The site on the Jesfedecavirus DNA N-6-adenine-methyltransferase posed a mixed chemical problem. A strand near the end of the chain offered backbone groups for hydrogen bonding, while hydrophobic and charged side chains lay close together around it. A binder had to replace the water on this surface without leaving buried polar groups unpartnered.

Target sequence: MNSNDEWYTPEFIMDKVRRVLGEIDLDPASNPTANTIVRAKTYYTKEQNGLNYPWLGKVWCNPPYSAALIKKFTKYFAEEYKRGVMTEGIMLTNSGTDTQWNIALQGGVQAYTNGRISFLQPDLTPKGKGSRGQCFTYFGPNPELFIKVFTEDNFCWVPNLVLMRGK

Starting minibinder: SLLERLREILERNDYSIVGNVARARMTKENVEELKAVLERIMEEGSPYFEAMIVPDGGDPNFYHVRLEAEGLDEQ

Folding the sequences together gives this model.
């Protein structure tokens, strides 16, 4: 995405995110329009650069998708969880399992969309489906809730989930 | 008992138990041992259990485990 063609996350996705995270403490890659949907307690704009700040608490992030920036944001997302500054987080990326920036996310629980999402234009109307599927990466203490919410109605599938039952 | 072995594996890790449900952050090695014990429980037919194993985040050598098993909260 570039600054003049920003894609906004639709409400139904943010509803799922809030079912997992509860109130969102931070959106480190946001703007005033995006936050009308996200409703994070704190958000940082492109000009502020969220990488300059600790990602404290419960975090939602749809990072900038330029190669240089997405690599930094995905690394920082994983590092902030490892440090314990971020207690729980969900990051949205394209489904790029063969990209270098996804390496930083592979320690998390990743849910891949079944199909493609219709994101919103800057006027908050639907844009139509993009060229790629999406991936939600979860770091946190409630992976079961994340999986339940994101796999409902076949919205996502989760690789490497192991379920075992006796009886 | 196999239930005692489940508790022993849990106790090697950073874990919590509420009722019959345990959550733990386990190394890959401990996850493989856990799976082996759970397979034996499936073969014996008791006790009831459900287990979920997924990446924990933070460190690729660690997994989040949620284990529900009858009797897990007993001595």
């Amino acid at each position: 995405m570039n600054s003049n063609d920003e894609w906004y996350t639709p409400e139904f996705i943010m509803d799922k995110v809030r079912r997992v995270l509860g109130e969102i403490d931070l959106d480190p890659a946001s703007n005033p329009t995006a936050n009308t949907i996200v409703r994070a307690k704190t958000y940082y704009t492109k000009e502020q650069n969220g990488l300059n700040y600790p990602w404290l608490g419960k975090v939602w992030c749809n990072p900038p998708y330029s190669a240089a920036l997405i690599k930094k944001f995905t690394k920082y997302f994983a590092e902030e969880y490892k440090r314990g500054v971020m207690t729980e987080g969900i990051m949205l990326t394209n489904s790029g399992t063969d990209t270098q920036w996804n390496i930083a996310l592979q320690g998390g629980v990743q849910a891949y969309t079944n199909g493609r999402i219709s994101f919103l234009q800057p006027d908050l109307t639907p844009k139509g489906k993009g060229s790629r599927g999406q991936c939600f990466t979860y770091f946190g203490p409630n992976p079961e809730l994340f999986i339940k919410v994101f796999t409902e109605d076949n919205f996502c599938w989760v690789p490497n989930l192991v379920l075992m039952r006796g009886k | 008992s196999l239930l005692e072995r489940l508790r022993e594996i849990l106790e090697r890790n950073d874990y919590s138990i509420v009722g019959n449900v345990a959550r733990a952050r386990m190394t890959k090695e401990n996850v493989e041992e856990l799976k082996a014990v759970l397979e034996r429980i499936m073969e014996e037919g008791s006790p009831y259990f459900e287990a979920m194993i997924v990446p924990d985040g933070g460190d690729p050598n660690f997994y989040h485990v949620r284990l529900e098993a009858e009797g897990l909260d007993e001595q």

Every structure here was predicted, and every binding outcome was inferred from those models rather than measured.

The binder had 75 residues, and all target residues named below carry higher numbers. In the starting model, its third strand paired with the target strand, F49, A51 and I53 making backbone hydrogen bonds to G166, M164 and V162. K35 and L38, on its second helix, leaned against target M164. Binder E50 formed a salt bridge with R165, while R23 and R66 both paired with target E144. This design was the first incumbent, the best so far against which a variant was judged.

With Y48D+M52L+G57P, the complex was predicted to be less stable. In the incumbent, Y48 had rested on target K167, M52 had covered E144, L161 and L163, and the loop residue G57 had made a backbone hydrogen bond to G107. The variant gave up an aromatic ring, shortened a strand side chain and stiffened the loop, but it could not be placed reliably, so the cost could not be assigned to any one change.

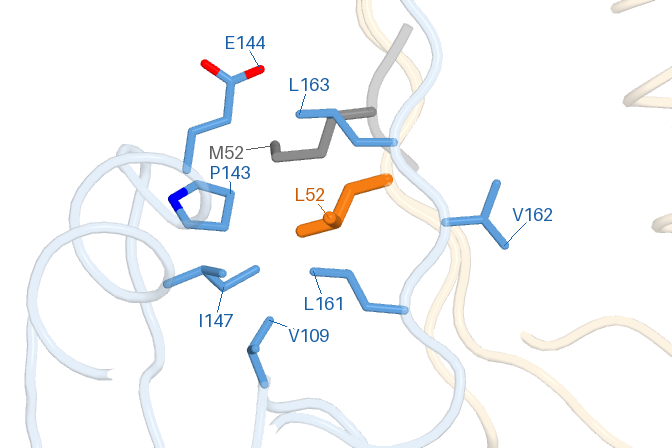
M52L near target E144, I147, L161 and L163, with the old side chain in gray, the new one in orange and target residues in blue. Each close-up shows one of several predicted models, with close polar atoms joined by dashes; some don't hold up in repeat predictions, and the text doesn't count them.

A51L+I53Y+G57H weakened the predicted affinity. All three original residues had hydrogen-bonded through their backbones, to target M164, V162 and G107 respectively, and all were replaced by something bulkier. Such bonds require the main chains to approach closely, so crowding was a plausible cause, although no dependable pose emerged to confirm it.

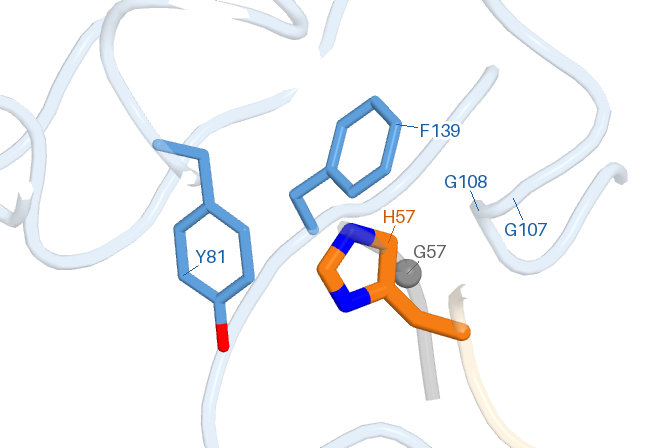
G57H beside target Y81, G107, G108 and F139.

The binder was next altered by F49L+D56P, and its modelled grip loosened. F49 had lain along target M164, R165 and G166, whereas D56, in a loop, had only grazed the target. Leucine lacks the broad face of an aromatic ring, and proline restricts the backbone. Either might have contributed, since the variant's position on the target was uncertain.

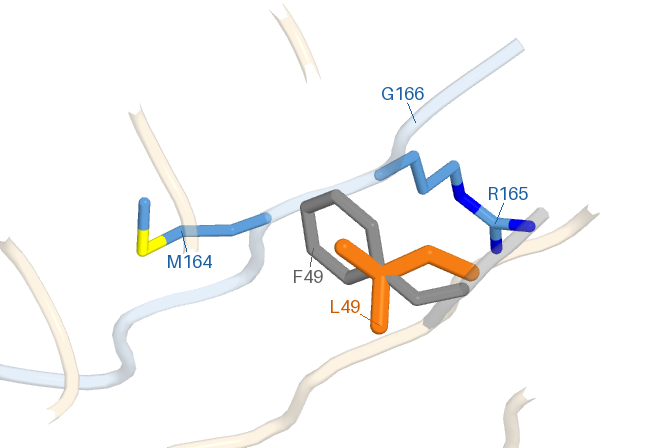
F49L with target M164, R165 and G166, the variant superimposed on the earlier design's pose.

According to the model, E50M+D56K+H64L likely diminished binding greatly. Methionine could not reproduce the salt bridge from E50 to target R165, and leucine replaced the fourth-strand histidine that had sat against P143. D56K also reversed a charge at the rim. The lost ion pair was a reasonable suspect, but there was no trustworthy complex to inspect.

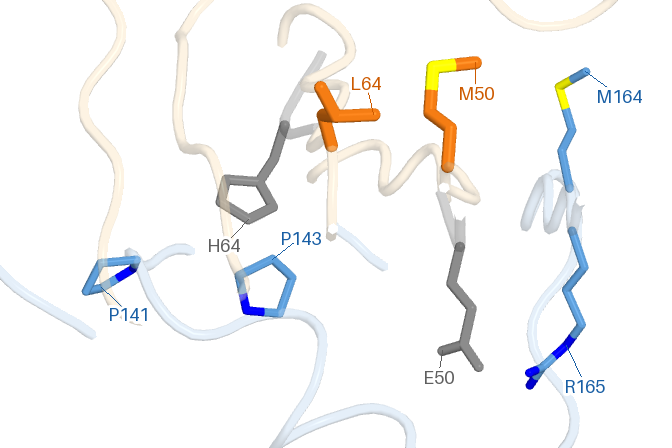
E50M+H64L near target P141, P143, M164 and R165, the variant overlaid on the earlier design's pose.

For L38Q+F49H, the predicted interface was far worse than the incumbent's. L38 and F49 had approached target M164 from the binder's helix and strand, giving that methionine nonpolar neighbors. Both replacements were more polar and would presumably have been costlier to bury there. The model found no convincing placement.

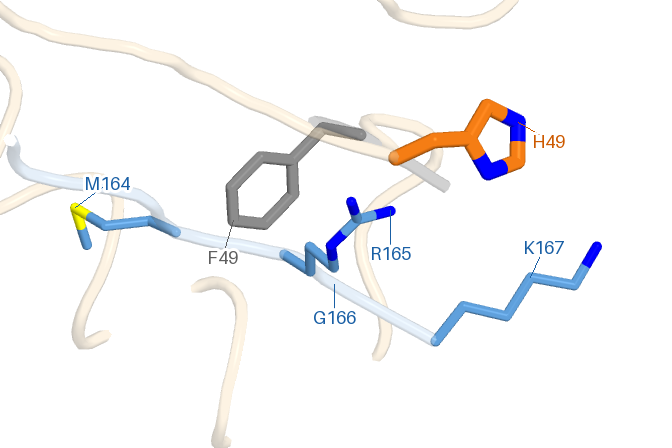
F49H alongside target M164 through K167, the variant set onto the earlier design's pose.

M42A+G57P+R66W yielded a binder predicted to be tighter, and it became the incumbent. P57 exchanged glycine's hydrogen bond to target G107 for packing across G107, G108 and V109, as suits a residue with a nonpolar ring and no amide hydrogen. W66, on the fourth strand, stayed against E144 without the salt bridge, and helix position 42 remained marginal. Binder V54 also moved from V109, P143 and L161 onto I147, while M52 gained I147 and K148.

This suggested that the binder had settled differently against the target helix. G57P had already appeared in a losing combination, so the credit belonged to the set.

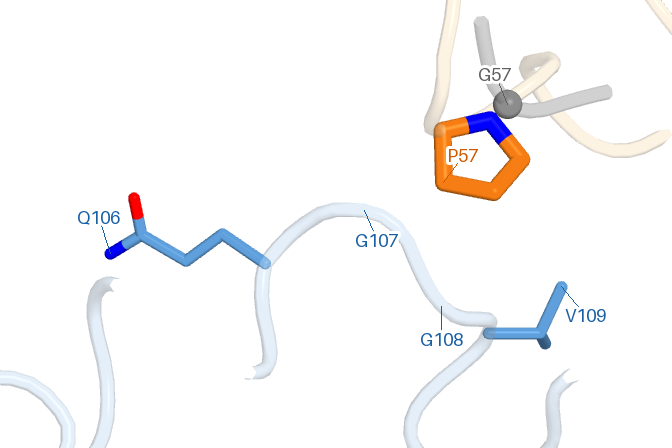
G57P against target Q106 through V109, the old binder superimposed on the new pose.

Once that binder acquired I53W+V54N+H64I, the computed complex was much less stable. I53 had both hydrogen-bonded to target V162 and packed against it, V54 had touched I147, and H64 had only brushed E144. No reliable pose remained. Tryptophan may have crowded the paired strands, and asparagine would have been a poor partner for the hydrocarbon side chain of I147.

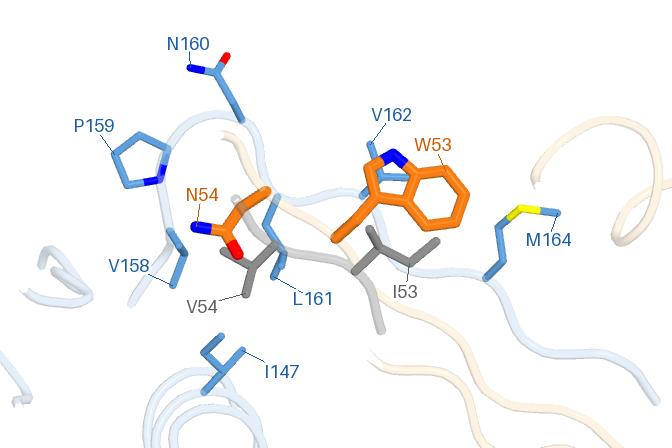
I53W+V54N among target I147, N160, L161, V162 and M164.

F49Y+A51Y+M52I sharply weakened the expected affinity. These mutations fell in the heart of the pairing strand, where F49 and A51 had bonded to target G166 and M164, and M52 had spanned E144, I147, K148, L161 and L163. A large ring at 51 or a branch close to the backbone at 52 could have spoiled the fit, as could the added hydroxyl at 49. The new geometry was unresolved.

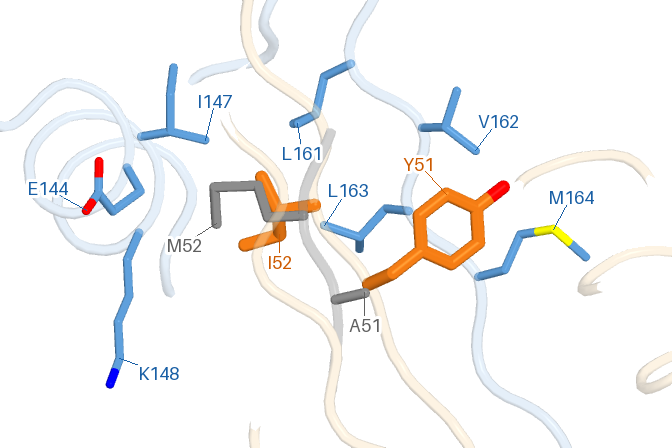
M52I+A51Y near target E144, I147, K148 and L161 through M164.

Changing the binder by L38A+P57S loosened its predicted hold considerably. Alanine removed most of the side chain that had reached target M164, and serine removed the ring that had lain over G107 through V109. The variant probably lost packing at two separate places, though the model could not dock it with confidence.

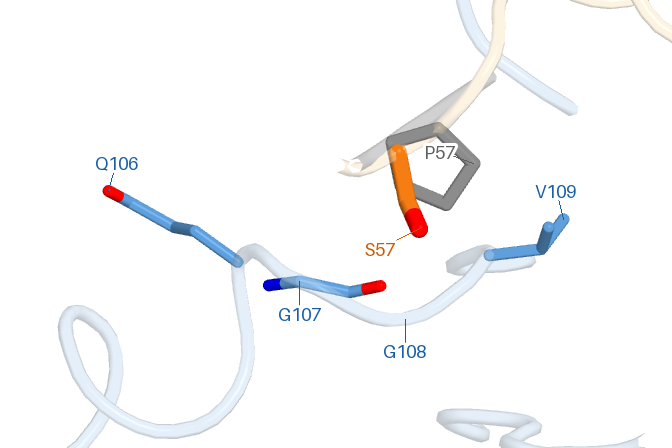
P57S beside target Q106 through V109, the variant overlaid on the earlier design's pose.

The model indicated that R23L+M52L likely enhanced binding, and both mutations were carried forward. R23, on the second strand, had by now only skimmed target N142 and E144, whereas L23 packed against E144. L52 let go of E144 but kept I147, K148, L161 and L163. Elsewhere, binder H64 gained packing and a hydrogen bond with E144, and E50 gained a salt bridge to K148.

The leucines may have left those charged target side chains better placed to meet polar partners. M52L had also been part of an earlier loss, so its individual worth remained open.

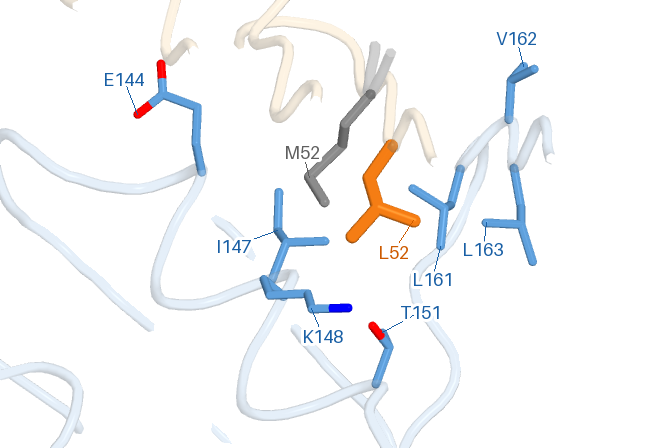
M52L among target E144, I147, K148, L161 and L163.

With E11R+I17L+P47A, the computed interface was better than the incumbent's, and this variant took over. Neither position 11, in the first helix, nor 17, in the first strand, had a persistent target contact before or after. A47 came just within reach of target G166 and K167, while L52 lost its contact with I147. The contacts did not explain the gain.

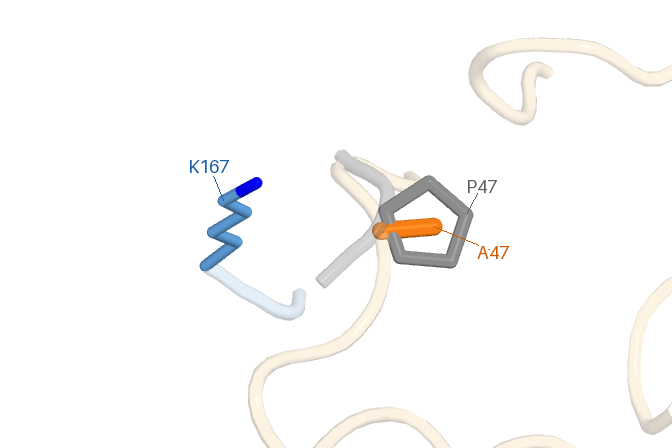
P47A near target K167.

Applying K35I+Y48D+L52V gave a much looser binder in the prediction. K35 had lain against target M164, Y48 had only glanced off G166 and K167, and L52 had reached K148, L161 and L163. Valine might have been too short to span the target's helix and strand, and isoleucine might have fitted less well than lysine's flexible chain. Without a credible pose, these remained conjectures.

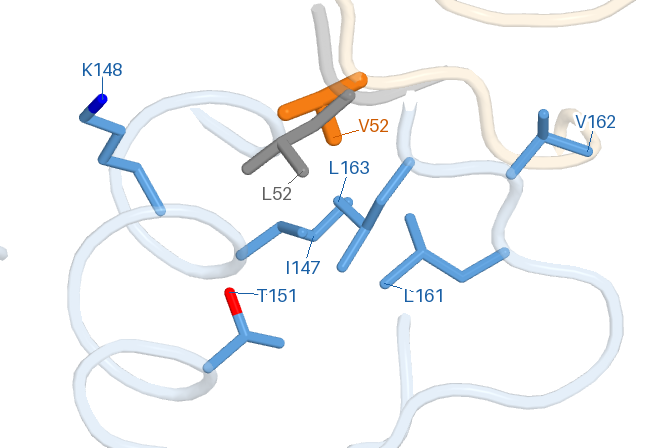
L52V facing target I147, K148, L161 and L163.

On acquiring Y15H+N30D, the binder was expected to form a more stable complex, and both mutations were kept. Position 15, in the first strand, and position 30, in the second helix, made no lasting target contact in either form. Binder L52 did regain target I147. An indirect effect on the fold or its charge was possible, but nothing at the mutated sites accounted for the result.

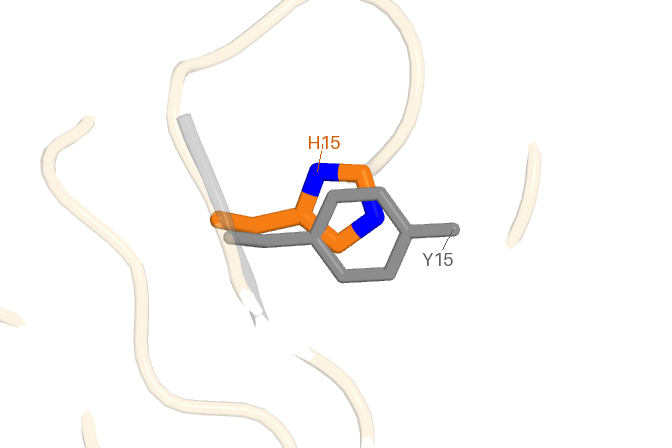
Y15H, with no target residue close enough to be drawn.

L23V+E50M lowered the modelled affinity steeply. The shorter V23 no longer held target E144. M50 still lay against L163 and R165, as glutamate had, but the salt bridges to K148 and R165 were gone, and binder L52 again slipped off I147. Preserved packing at 50 pointed to a role for its charge, although the loss at 23 could also have mattered.

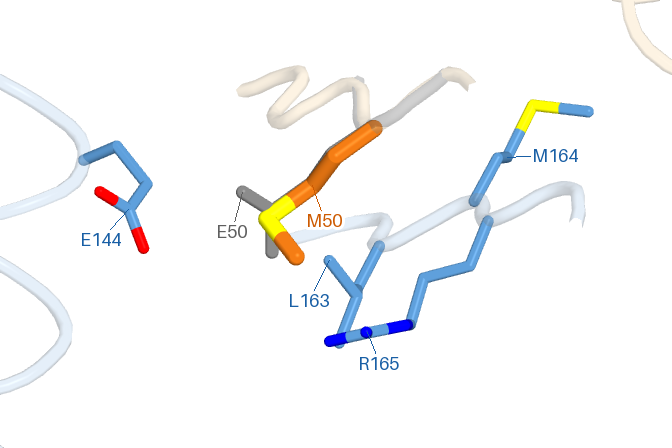
E50M with target E144, L163, M164 and R165, the old binder set onto the new pose.

The binder was then altered by E50M+H64F, which greatly loosened its computed grip. M50 touched target E144, L163 and R165, again without salt bridges. H64 had contacted P143 and hydrogen-bonded to E144, whereas F64, whose ring cannot make that bond, lay against Q106 and G107. Binder P57 also lost G108. The new packing apparently did not repay the missing polar interactions.

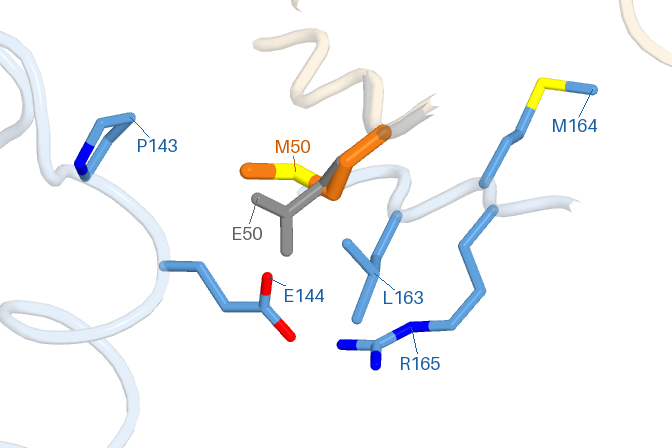
E50M near target P143, E144, L163 and R165, the old binder overlaid on the new pose.

By the model's account, K35E+A47Q+F49G likely reduced binding by a wide margin. Glycine removed the ring that had covered target M164 through G166, and it also tends to destabilize strands. K35E reversed a charge beside M164, while A47Q enlarged a peripheral loop residue. The missing ring seemed the likeliest cause, but no clear binding mode was found.

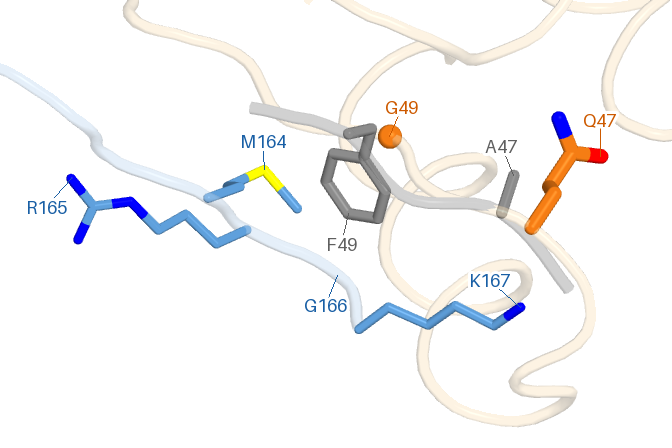
F49G+A47Q along target M164 through K167, the variant superimposed on the earlier design's pose.

For F49M+E50M, the predicted interface fell far below the incumbent's. Flexible methionines replaced both the ring over target M164 through G166 and the carboxylate paired with K148 and R165. The variant could not be positioned reliably, which suggested that hydrophobic bulk alone was insufficient on this stretch of strand.

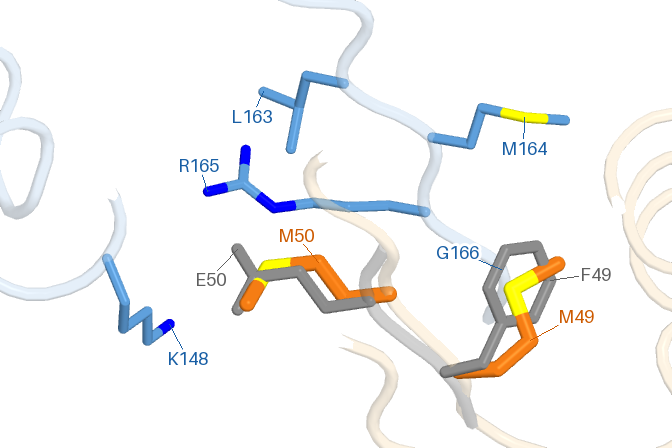
E50M+F49M near target K148 and L163 through G166, the variant set onto the earlier design's pose.

The best design overall was therefore the incumbent established by Y15H+N30D. It carried E11R+Y15H+I17L+R23L+N30D+M42A+P47A+M52L+G57P+R66W, had a confidently modelled interface, and was predicted to bind far better than the start.

Final sequence: SLLERLREILRRNDHSLVGNVALARMTKEDVEELKAVLERIAEEGSAYFEALIVPDPGDPNFYHVWLEAEGLDEQ

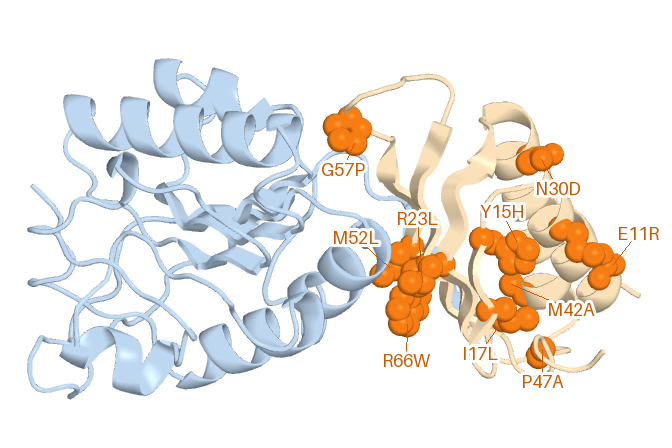
The whole final complex, with the target in pale blue, the binder in pale orange and the side chains that differ from the start as orange spheres.

The predictions favored a binder strand paired to target G166, M164 and V162 through positions 49, 51 and 53. Along it, they favored phenylalanine at 49, a small residue at 51, and glutamate at 50 to meet target K148 and R165. Binder L52 and V54 supplied nonpolar contact with I147, while K35 and L38 covered M164. Around that core, the preferred combination put P57 on the target's G107 to V109 stretch and surrounded E144 with L23, W66 and a hydrogen-bonding H64.

The predictions argued against replacing F49, neutralizing E50, enlarging A51 or I53, putting a beta-branched residue at 52, or making L38 small or polar. Every variant with such a change fared worse, although each carried other mutations too, so these were recurring patterns rather than isolated effects. What the models favored for this target was an uncrowded strand pairing, flanked by fitted nonpolar side chains, with polar partners kept for its charged groups.